The target is a bacterial pseudouridine synthase.

Target sequence: MALSYYIVYKPFGVLSQFSGEGNTLGMLSDFPSDVYPVGRLDKDSEGLLLLTNDTRLNHLLLDPNYSHERTYWVQVEGEITDQALKDLESGVEISVNKKIHKTLKAKAERLKDVARLLPERDPPIRFRKNVPDSWIAITLKEGKNRQVRKMTAAVGFPTLRLVRWSLEGLSIKGFGVGDVRLLDGTTLYPTLGISGKGQTSEGIKKPQYQKTKKKKRY

Starting minibinder: MIEFEEFLKELLKKVQEEKDDGDEDITEAFVKEQGRFMYMLYLYHLKGLSKEEFIQLSLKQFFQ

Structure prediction before any mutation:
Amino acid sequence: MALSYYIVYKPFGVLSQFSGEGNTLGMLSDFPSDVYPVGRLDKDSEGLLLLTNDTRLNHLLLDPNYSHERTYWVQVEGEITDQALKDLESGVEISVNKKIHKTLKAKAERLKDVARLLPERDPPIRFRKNVPDSWIAITLKEGKNRQVRKMTAAVGFPTLRLVRWSLEGLSIKGFGVGDVRLLDGTTLYPTLGISGKGQTSEGIKKPQYQKTKKKKRY
Amino acid sequence: MIEFEEFLKELLKKVQEEKDDGDEDITEAFVKEQGRFMYMLYLYHLKGLSKEEFIQLSLKQFFQ
């Protein structure tokens, strides 16, 4: 079975799935029928989503004992304070599945010049004049449901926009919204810090961009 | 060994019990798609887990 690997910049409003109603991943490209997302992003989140039929890789990246780093770029309401950044790094209490979770140690830093590096969201964030905002990068080794949003709210700076920027060494730097790129598994594995060999993507058909989900052909 | 139909029925039930009433991202279609994927992972990599462990791991895909 030929293994294939895709990286996507998931747009706002797109579900991390293929089936069901609404805007799904099938809108972005004709993916092979046997690929699955590695994890998920919320409908109202954007950024890096990896898709593959490599079940070993998917399993390793989802294993809770295998603490992969994920970096999010987060636009928050307000000028985030140094104290809030320190609190994010040391851990905050958030509610997950009706229970309190103290978040693991993290990295949090201010970002500069985000408009040069990140495409604008479509649709645009509702702009409220005279309400300040700021951008930060948060790097986590865990991924609880809506965790980044809960963390920034807990320190007093609610999330306005959330973009998963990277997973280990893999990033969406240089991507436009909705971009889909075929990756080579032999390069992808070391980029993710995974031992063993991924499969070359030589001979795999490159993805085609799609604005709307196509009906089953023929 | 865990049977797929039993796993899927239990997963749907537990997701419905635990999801927030207004969580439109977690639809039955999404749960079924994730369930097929998790069962594929079970067959290839996770047969060492007990049924309860596998169900709890699968639920983390929705709620963590």

All structures and binding outcomes described here were predicted by computation, not measured.

The first trial made two swaps, Ile26Lys and Glu33Arg, and the variant underperformed the starting design badly in silico. In the binder's second helix, Glu33 had rested against target Gln17 and Phe18 and hydrogen-bonded to the backbone of Phe18 and Ser19 and to the Ser19 side chain. Binder Ile26, in a loop, had only grazed target Arg40. Arginine probably could not replace glutamate as a hydrogen-bond acceptor, but the variant had no reliable pose, and neither swap was isolated. The starting design remained the template, the design on which the next variant was built.

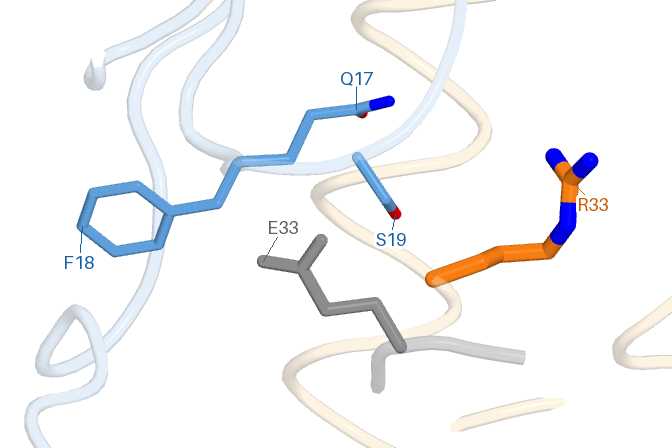
Glu33Arg laid onto the earlier pose, with the old side chain in gray, the new one in orange, and target Gln17, Phe18 and Ser19 in blue. Each close-up shows one of several predicted models, with close polar atoms joined by dashes; the discussion ignores those that don't recur across predictions.

With Thr27His, the modelled interface deteriorated sharply. The binder's loop threonine had made only glancing contact with target Gln17, yet the variant could not be placed with confidence. The larger ring may have lacked room, although so faint a contact explains little.

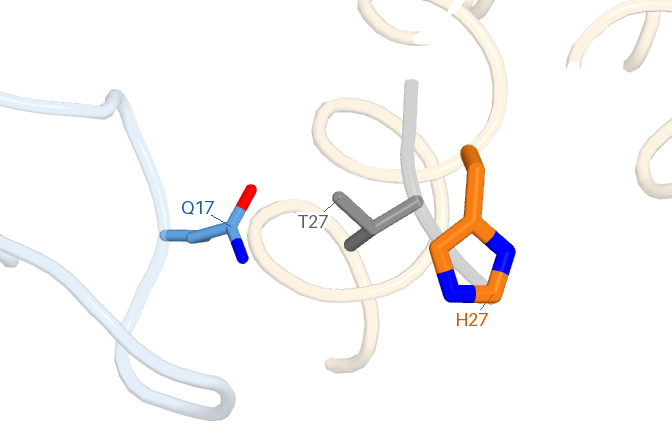
Thr27His superimposed on the earlier pose, beside target Gln17.

Ile26Val outperformed the template in silico and took its place. Valine, one carbon smaller, brushed target Arg40 just as isoleucine had, and the differences lay elsewhere. Binder Asp23 gained a hydrogen bond to target Asn145, while binder Glu33 and Met38 settled against target Tyr36 and Leu62, respectively. Binder Met40 left target Tyr36, and binder Gln64 left target Lys144. The smaller side chain may have let the binder seat itself a little differently.

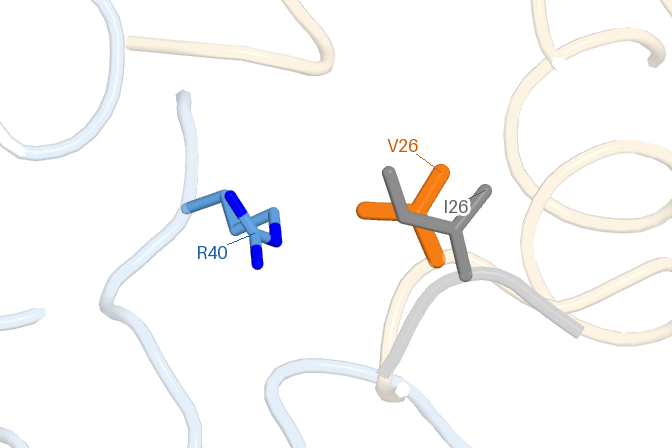
Ile26Val next to target Arg40.

The fourth trial, Asp20Glu, improved the modelled interface. The binder's loop aspartate had already formed a salt bridge with target Lys150. Glutamate kept it and added a hydrogen bond to the backbone of target Asn97, and the backbone of binder Gly22 gained one to target Arg146. The extra methylene probably supplied reach while preserving the charge. The template now carried Glu20 and Val26.

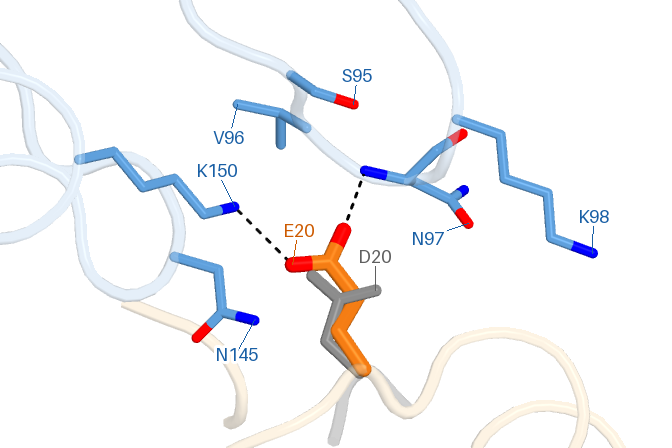
Asp20Glu among target Val96, Asn97, Asn145 and Lys150.

Leu41Met and Phe62Ile together underperformed in silico. Like the leucine before it, binder Met41 lay against target Thr55 and Asn58, and it also reached His59. Binder Ile62 retained the main-chain hydrogen bond to target Arg40, but its neighbour Phe63 lost a backbone-to-backbone bond with target Asn145. A disturbed binder tail could account for the result, though the pairing left the cause open.

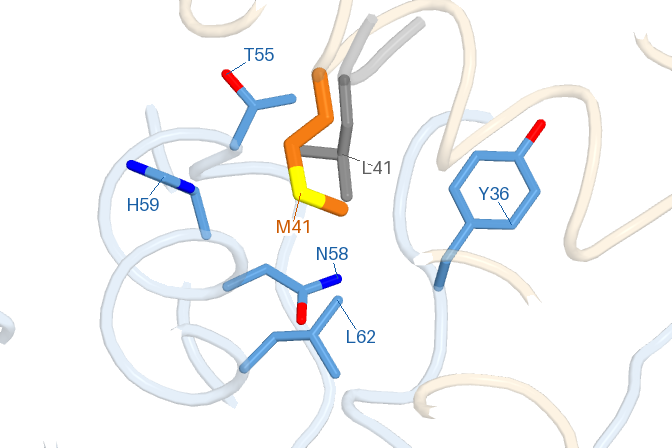
Leu41Met with target Thr55, Asn58 and His59.

When Leu57Glu was tried in the binder's third helix, the modelled interface deteriorated. Leucine had made a hydrophobic contact with target Leu62, whereas glutamate only skimmed that residue and Pro64. Binder Leu41 also lost contact with target Asn58. A carboxylate seems a poor partner for this nonpolar patch.

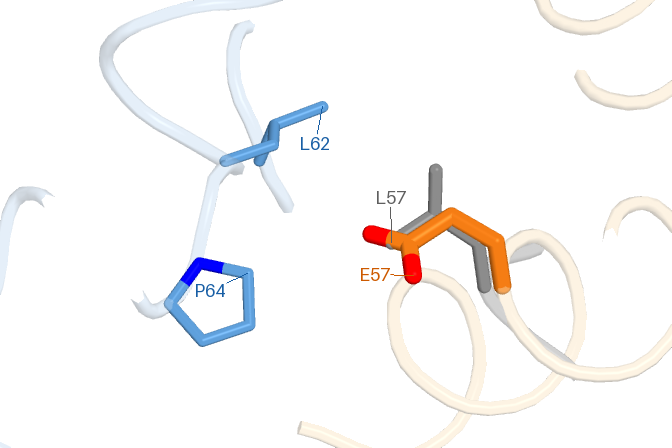
Leu57Glu facing target Leu62 and Pro64.

The seventh trial combined Val26Ala with Glu33Trp and fell far below the template in silico. No dependable pose emerged. Binder Val26 had been at the edge of target Arg40, while Glu33 had hydrogen-bonded to target Phe18 and Ser19. A bulky indole cannot accept hydrogen bonds as a carboxylate does, which suggests a cause, but the alanine may have contributed.

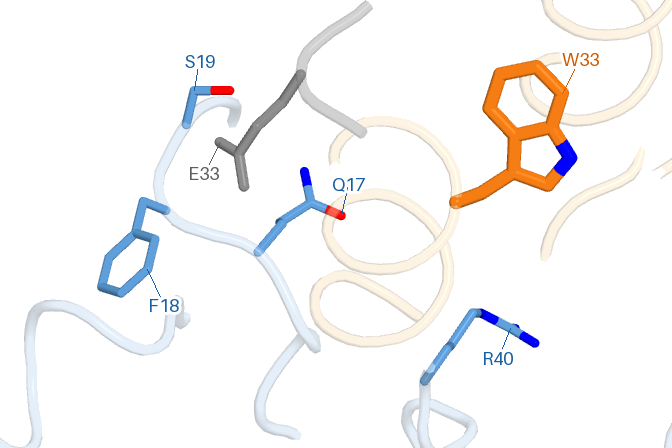
Glu33Trp laid onto the earlier pose, near target Gln17, Phe18, Ser19 and Arg40.

Val26Ile restored the starting residue, and the modelled interface deteriorated markedly. Isoleucine made fuller contact with target Arg40, but binder Leu41 came away from target Asn58, and binder Leu57 from target Leu62. Closer contact in the loop may have come at the expense of packing along the helices.

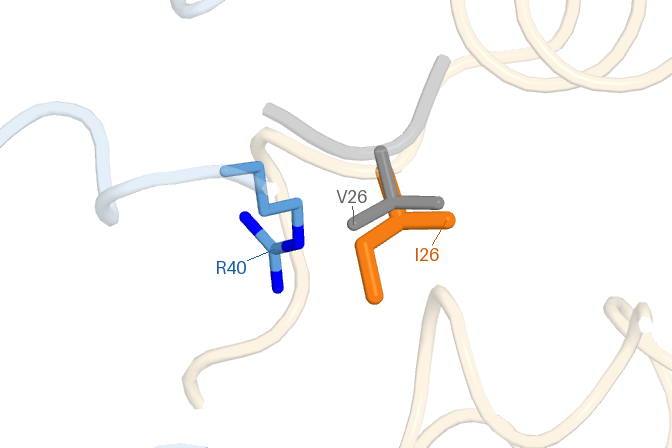
Val26Ile alongside target Arg40.

Gln61Trp, in the third helix, performed about as well as the template in silico and was not kept. Glutamine had lain against target Gly39 and Leu62, and tryptophan covered both and extended to Val38. The site evidently had room for a large ring, but the added contact brought no clear predicted benefit.

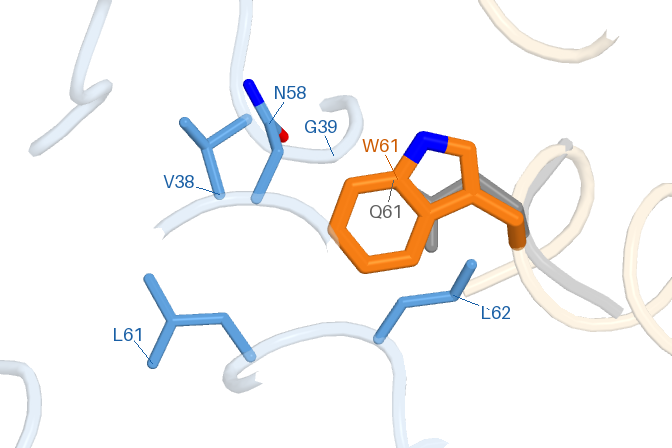
Gln61Trp with target Val38, Gly39 and Leu62.

In the tenth trial, Glu33Phe underperformed by a wide margin in silico. The variant could not be positioned reliably, and a phenyl ring has no means of reproducing glutamate's hydrogen bonds to target Phe18 and Ser19. Because this swap came alone, it supported the inference that losing Glu33 had also hurt the arginine and tryptophan variants.

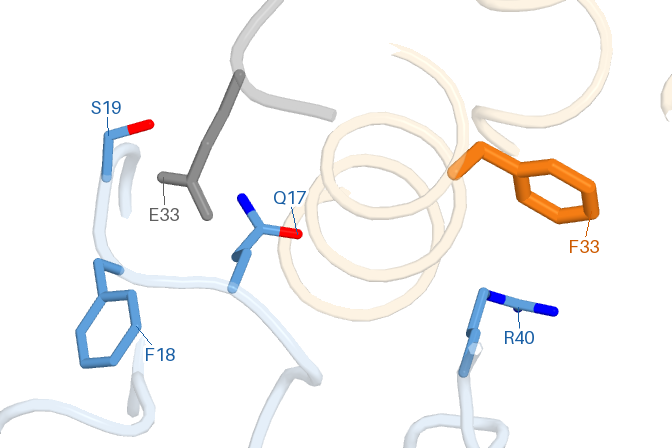
Glu33Phe overlaid on the earlier pose, by target Gln17, Phe18 and Ser19.

Gln34His and Leu41His, both in the second helix, made the modelled interface deteriorate severely. Binder Gln34 had lightly touched target Ser16, Gln17 and Pro37, whereas His34 leaned on Tyr36. Binder His41 hydrogen-bonded to target Thr55 but no longer met Asn58. Among other shifts, binder Gln61 gained a bond to the backbone of target Pro37, while binder Glu33 and Met38 lost their packing against target Gln17 and Leu62. The new polar contacts perhaps failed to repay the lost packing, but neither histidine was tested alone.

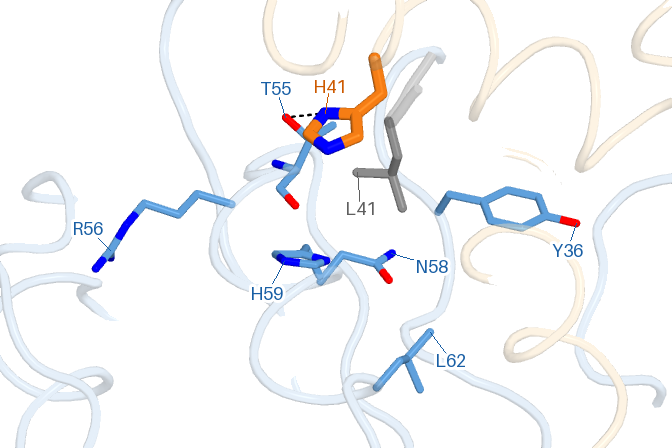
Leu41His amid target Tyr36, Thr55, Asn58 and His59.

Asp23Ala with Phe63Glu came out roughly level in silico, so the template stood. Both original binder residues had hydrogen-bonded to target Asn145, and those bonds disappeared, as did the one from binder Gly22 to target Arg146. In exchange, Glu63 formed a salt bridge with target Lys144, binder Gln64 bonded to target Asp42, and binder Glu20 nestled against target Val96 and Asn97. Gains and losses appear to have cancelled.

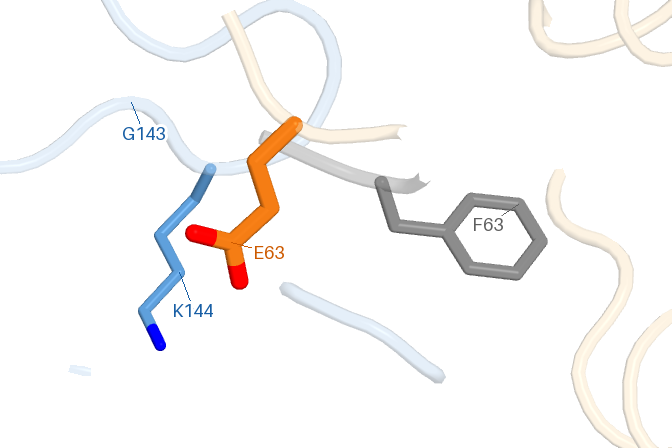
Phe63Glu near target Gly143 and Lys144, with the old binder laid onto the new pose.

Glu20Gln greatly underperformed the template in silico. Glutamine is nearly the same size as glutamate but uncharged. It lost both the salt bridge to target Lys150 and the bond to the Asn97 backbone, leaving only faint contact with target Asn97 and Lys98. Read alongside Asp20Glu, this suggests that charge held the side chain in place and length let it reach the backbone.

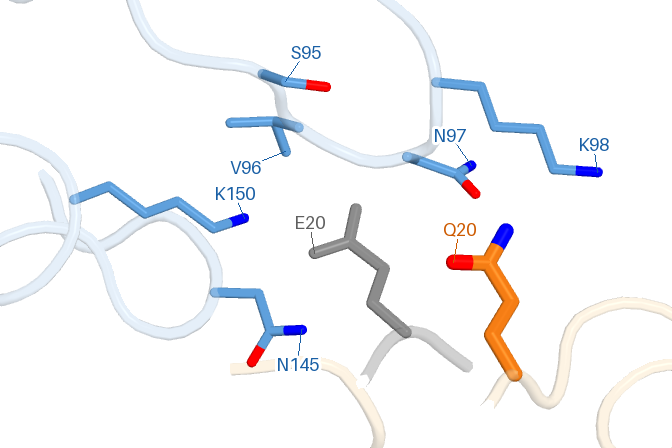
Glu20Gln with target Asn97, Lys98 and Lys150.

The fourteenth trial paired Val26Ile with Ala29Asp and roughly matched the template in silico, without replacing it. Ile26 again pressed against target Arg40. In the binder's second helix, Ala29 had just reached target Gln17, Ser19 and Gly20, and aspartate sat more firmly against Gly20. This time the helix contacts lost with Val26Ile alone survived. Asp29 therefore seems to have offset the isoleucine, whose cost depended on its surroundings.

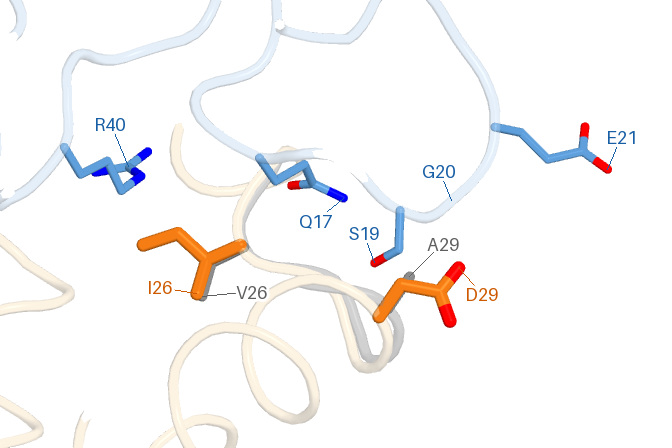
Ala29Asp and Val26Ile with target Gln17, Ser19, Gly20 and Arg40.

After Phe62Glu, the modelled interface deteriorated steeply. Glutamate found a salt bridge with target Arg70 and touched Gly143, but the main-chain bond to target Arg40 was gone. So were the backbone bonds from binder Gly22 and Phe63 to target Arg146 and Asn145, and the contact of binder Leu41 with target Asn58. The new charge pair may have drawn the end of the third helix out of position.

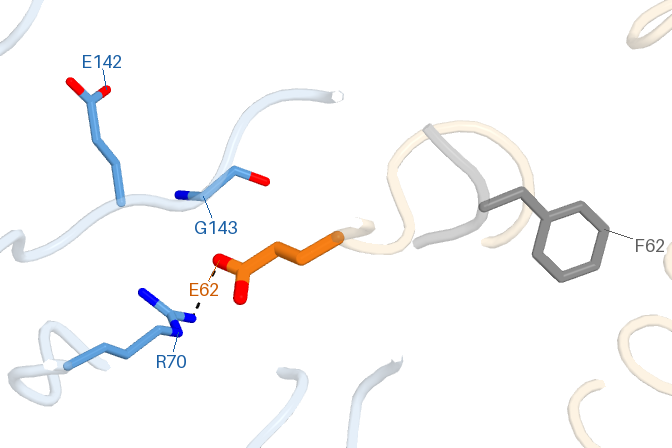
Phe62Glu by target Arg70, Glu142 and Gly143, with the old binder superimposed on the new pose.

His45Tyr plus Leu57Lys underperformed heavily in silico and yielded no trustworthy pose. Binder His45 had fitted against target Thr55, Arg56 and His59, hydrogen-bonding to the first two, while binder Leu57 had covered target Leu62. Tyrosine may have been too long for the histidine's niche, and lysine put a charge where glutamate had already fared poorly. Either or both could have been responsible.

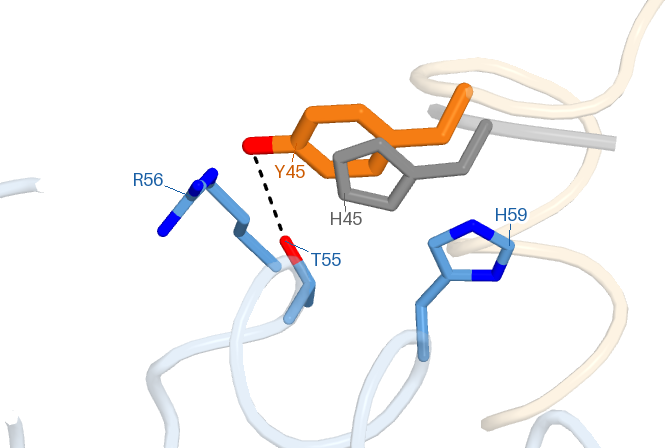
His45Tyr laid onto the earlier pose, with target Thr55, Arg56 and His59.

Leu41Met with Tyr44Asp improved the modelled interface, and both swaps entered the template. Met41 again added target His59 to its contacts with Thr55 and Asn58. One helical turn along, Asp44 kept tyrosine's contact with target Thr55 and added a hydrogen bond to it. Binder Asp25 now lay against target Leu15 and was clear of the like-charged Asp42. Binder Gln34 gained packing with target Tyr36, binder Glu33 traded packing on target Gln17 for Ser19, and binder Met40 left target Thr55. Since Met41 had also appeared in an underperforming pair and neither swap was tried alone, the gain belongs to the combination.

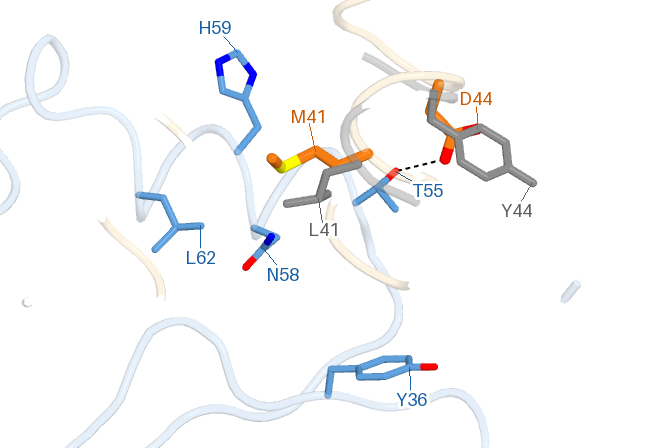
Leu41Met and Tyr44Asp with target Thr55, Asn58 and His59.

That variant was the best of the series. With Asp20Glu, Ile26Val, Leu41Met and Tyr44Asp, it far outperformed the starting design in silico, and its interface was predicted with confidence.

Final sequence: MIEFEEFLKELLKKVQEEKEDGDEDVTEAFVKEQGRFMYMMYLDHLKGLSKEEFIQLSLKQFFQ

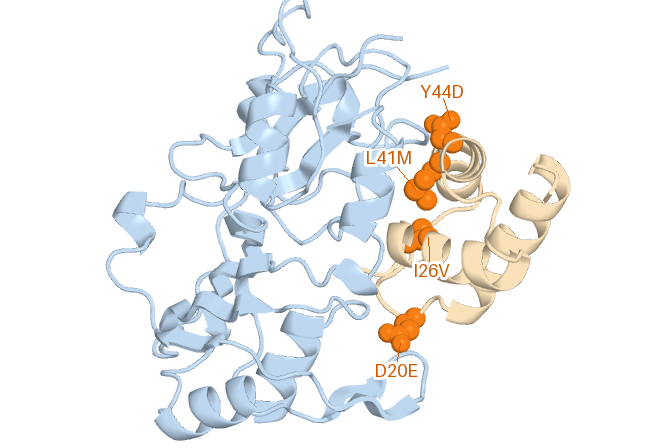
The final complex, with the target in pale blue, the binder in pale orange, and side chains that differ from the start as orange spheres.

Against this target, the predictions favored a binder whose second helix carried much of the interface. Glu33 supplied hydrogen-bond acceptors for target Phe18 and Ser19. Binder Phe30 offered an aromatic face to target Gln17 and Arg40, as Phe37 did to target Tyr36 and Asn58. Around target Thr55, the preferred set was a nonpolar Met41 with hydrogen-bonding Asp44 and His45. Elsewhere on the binder, the models favored a long acidic side chain at 20 for target Lys150, a compact valine at 26, a hydrophobic leucine at 57 for target Leu62, and phenylalanine at 62, with the tail's backbone bonded to target Arg40 and Asn145. Position 61 tolerated a larger ring.

The predictions argued against aromatic or basic replacements for binder Glu33, a neutral amide at 20, histidine at 27, a charge at 57, glutamate at 62, and isoleucine at 26 unless Asp29 accompanied it. They also suggested judging any new hydrogen bond or salt bridge against the packing and backbone bonds lost elsewhere.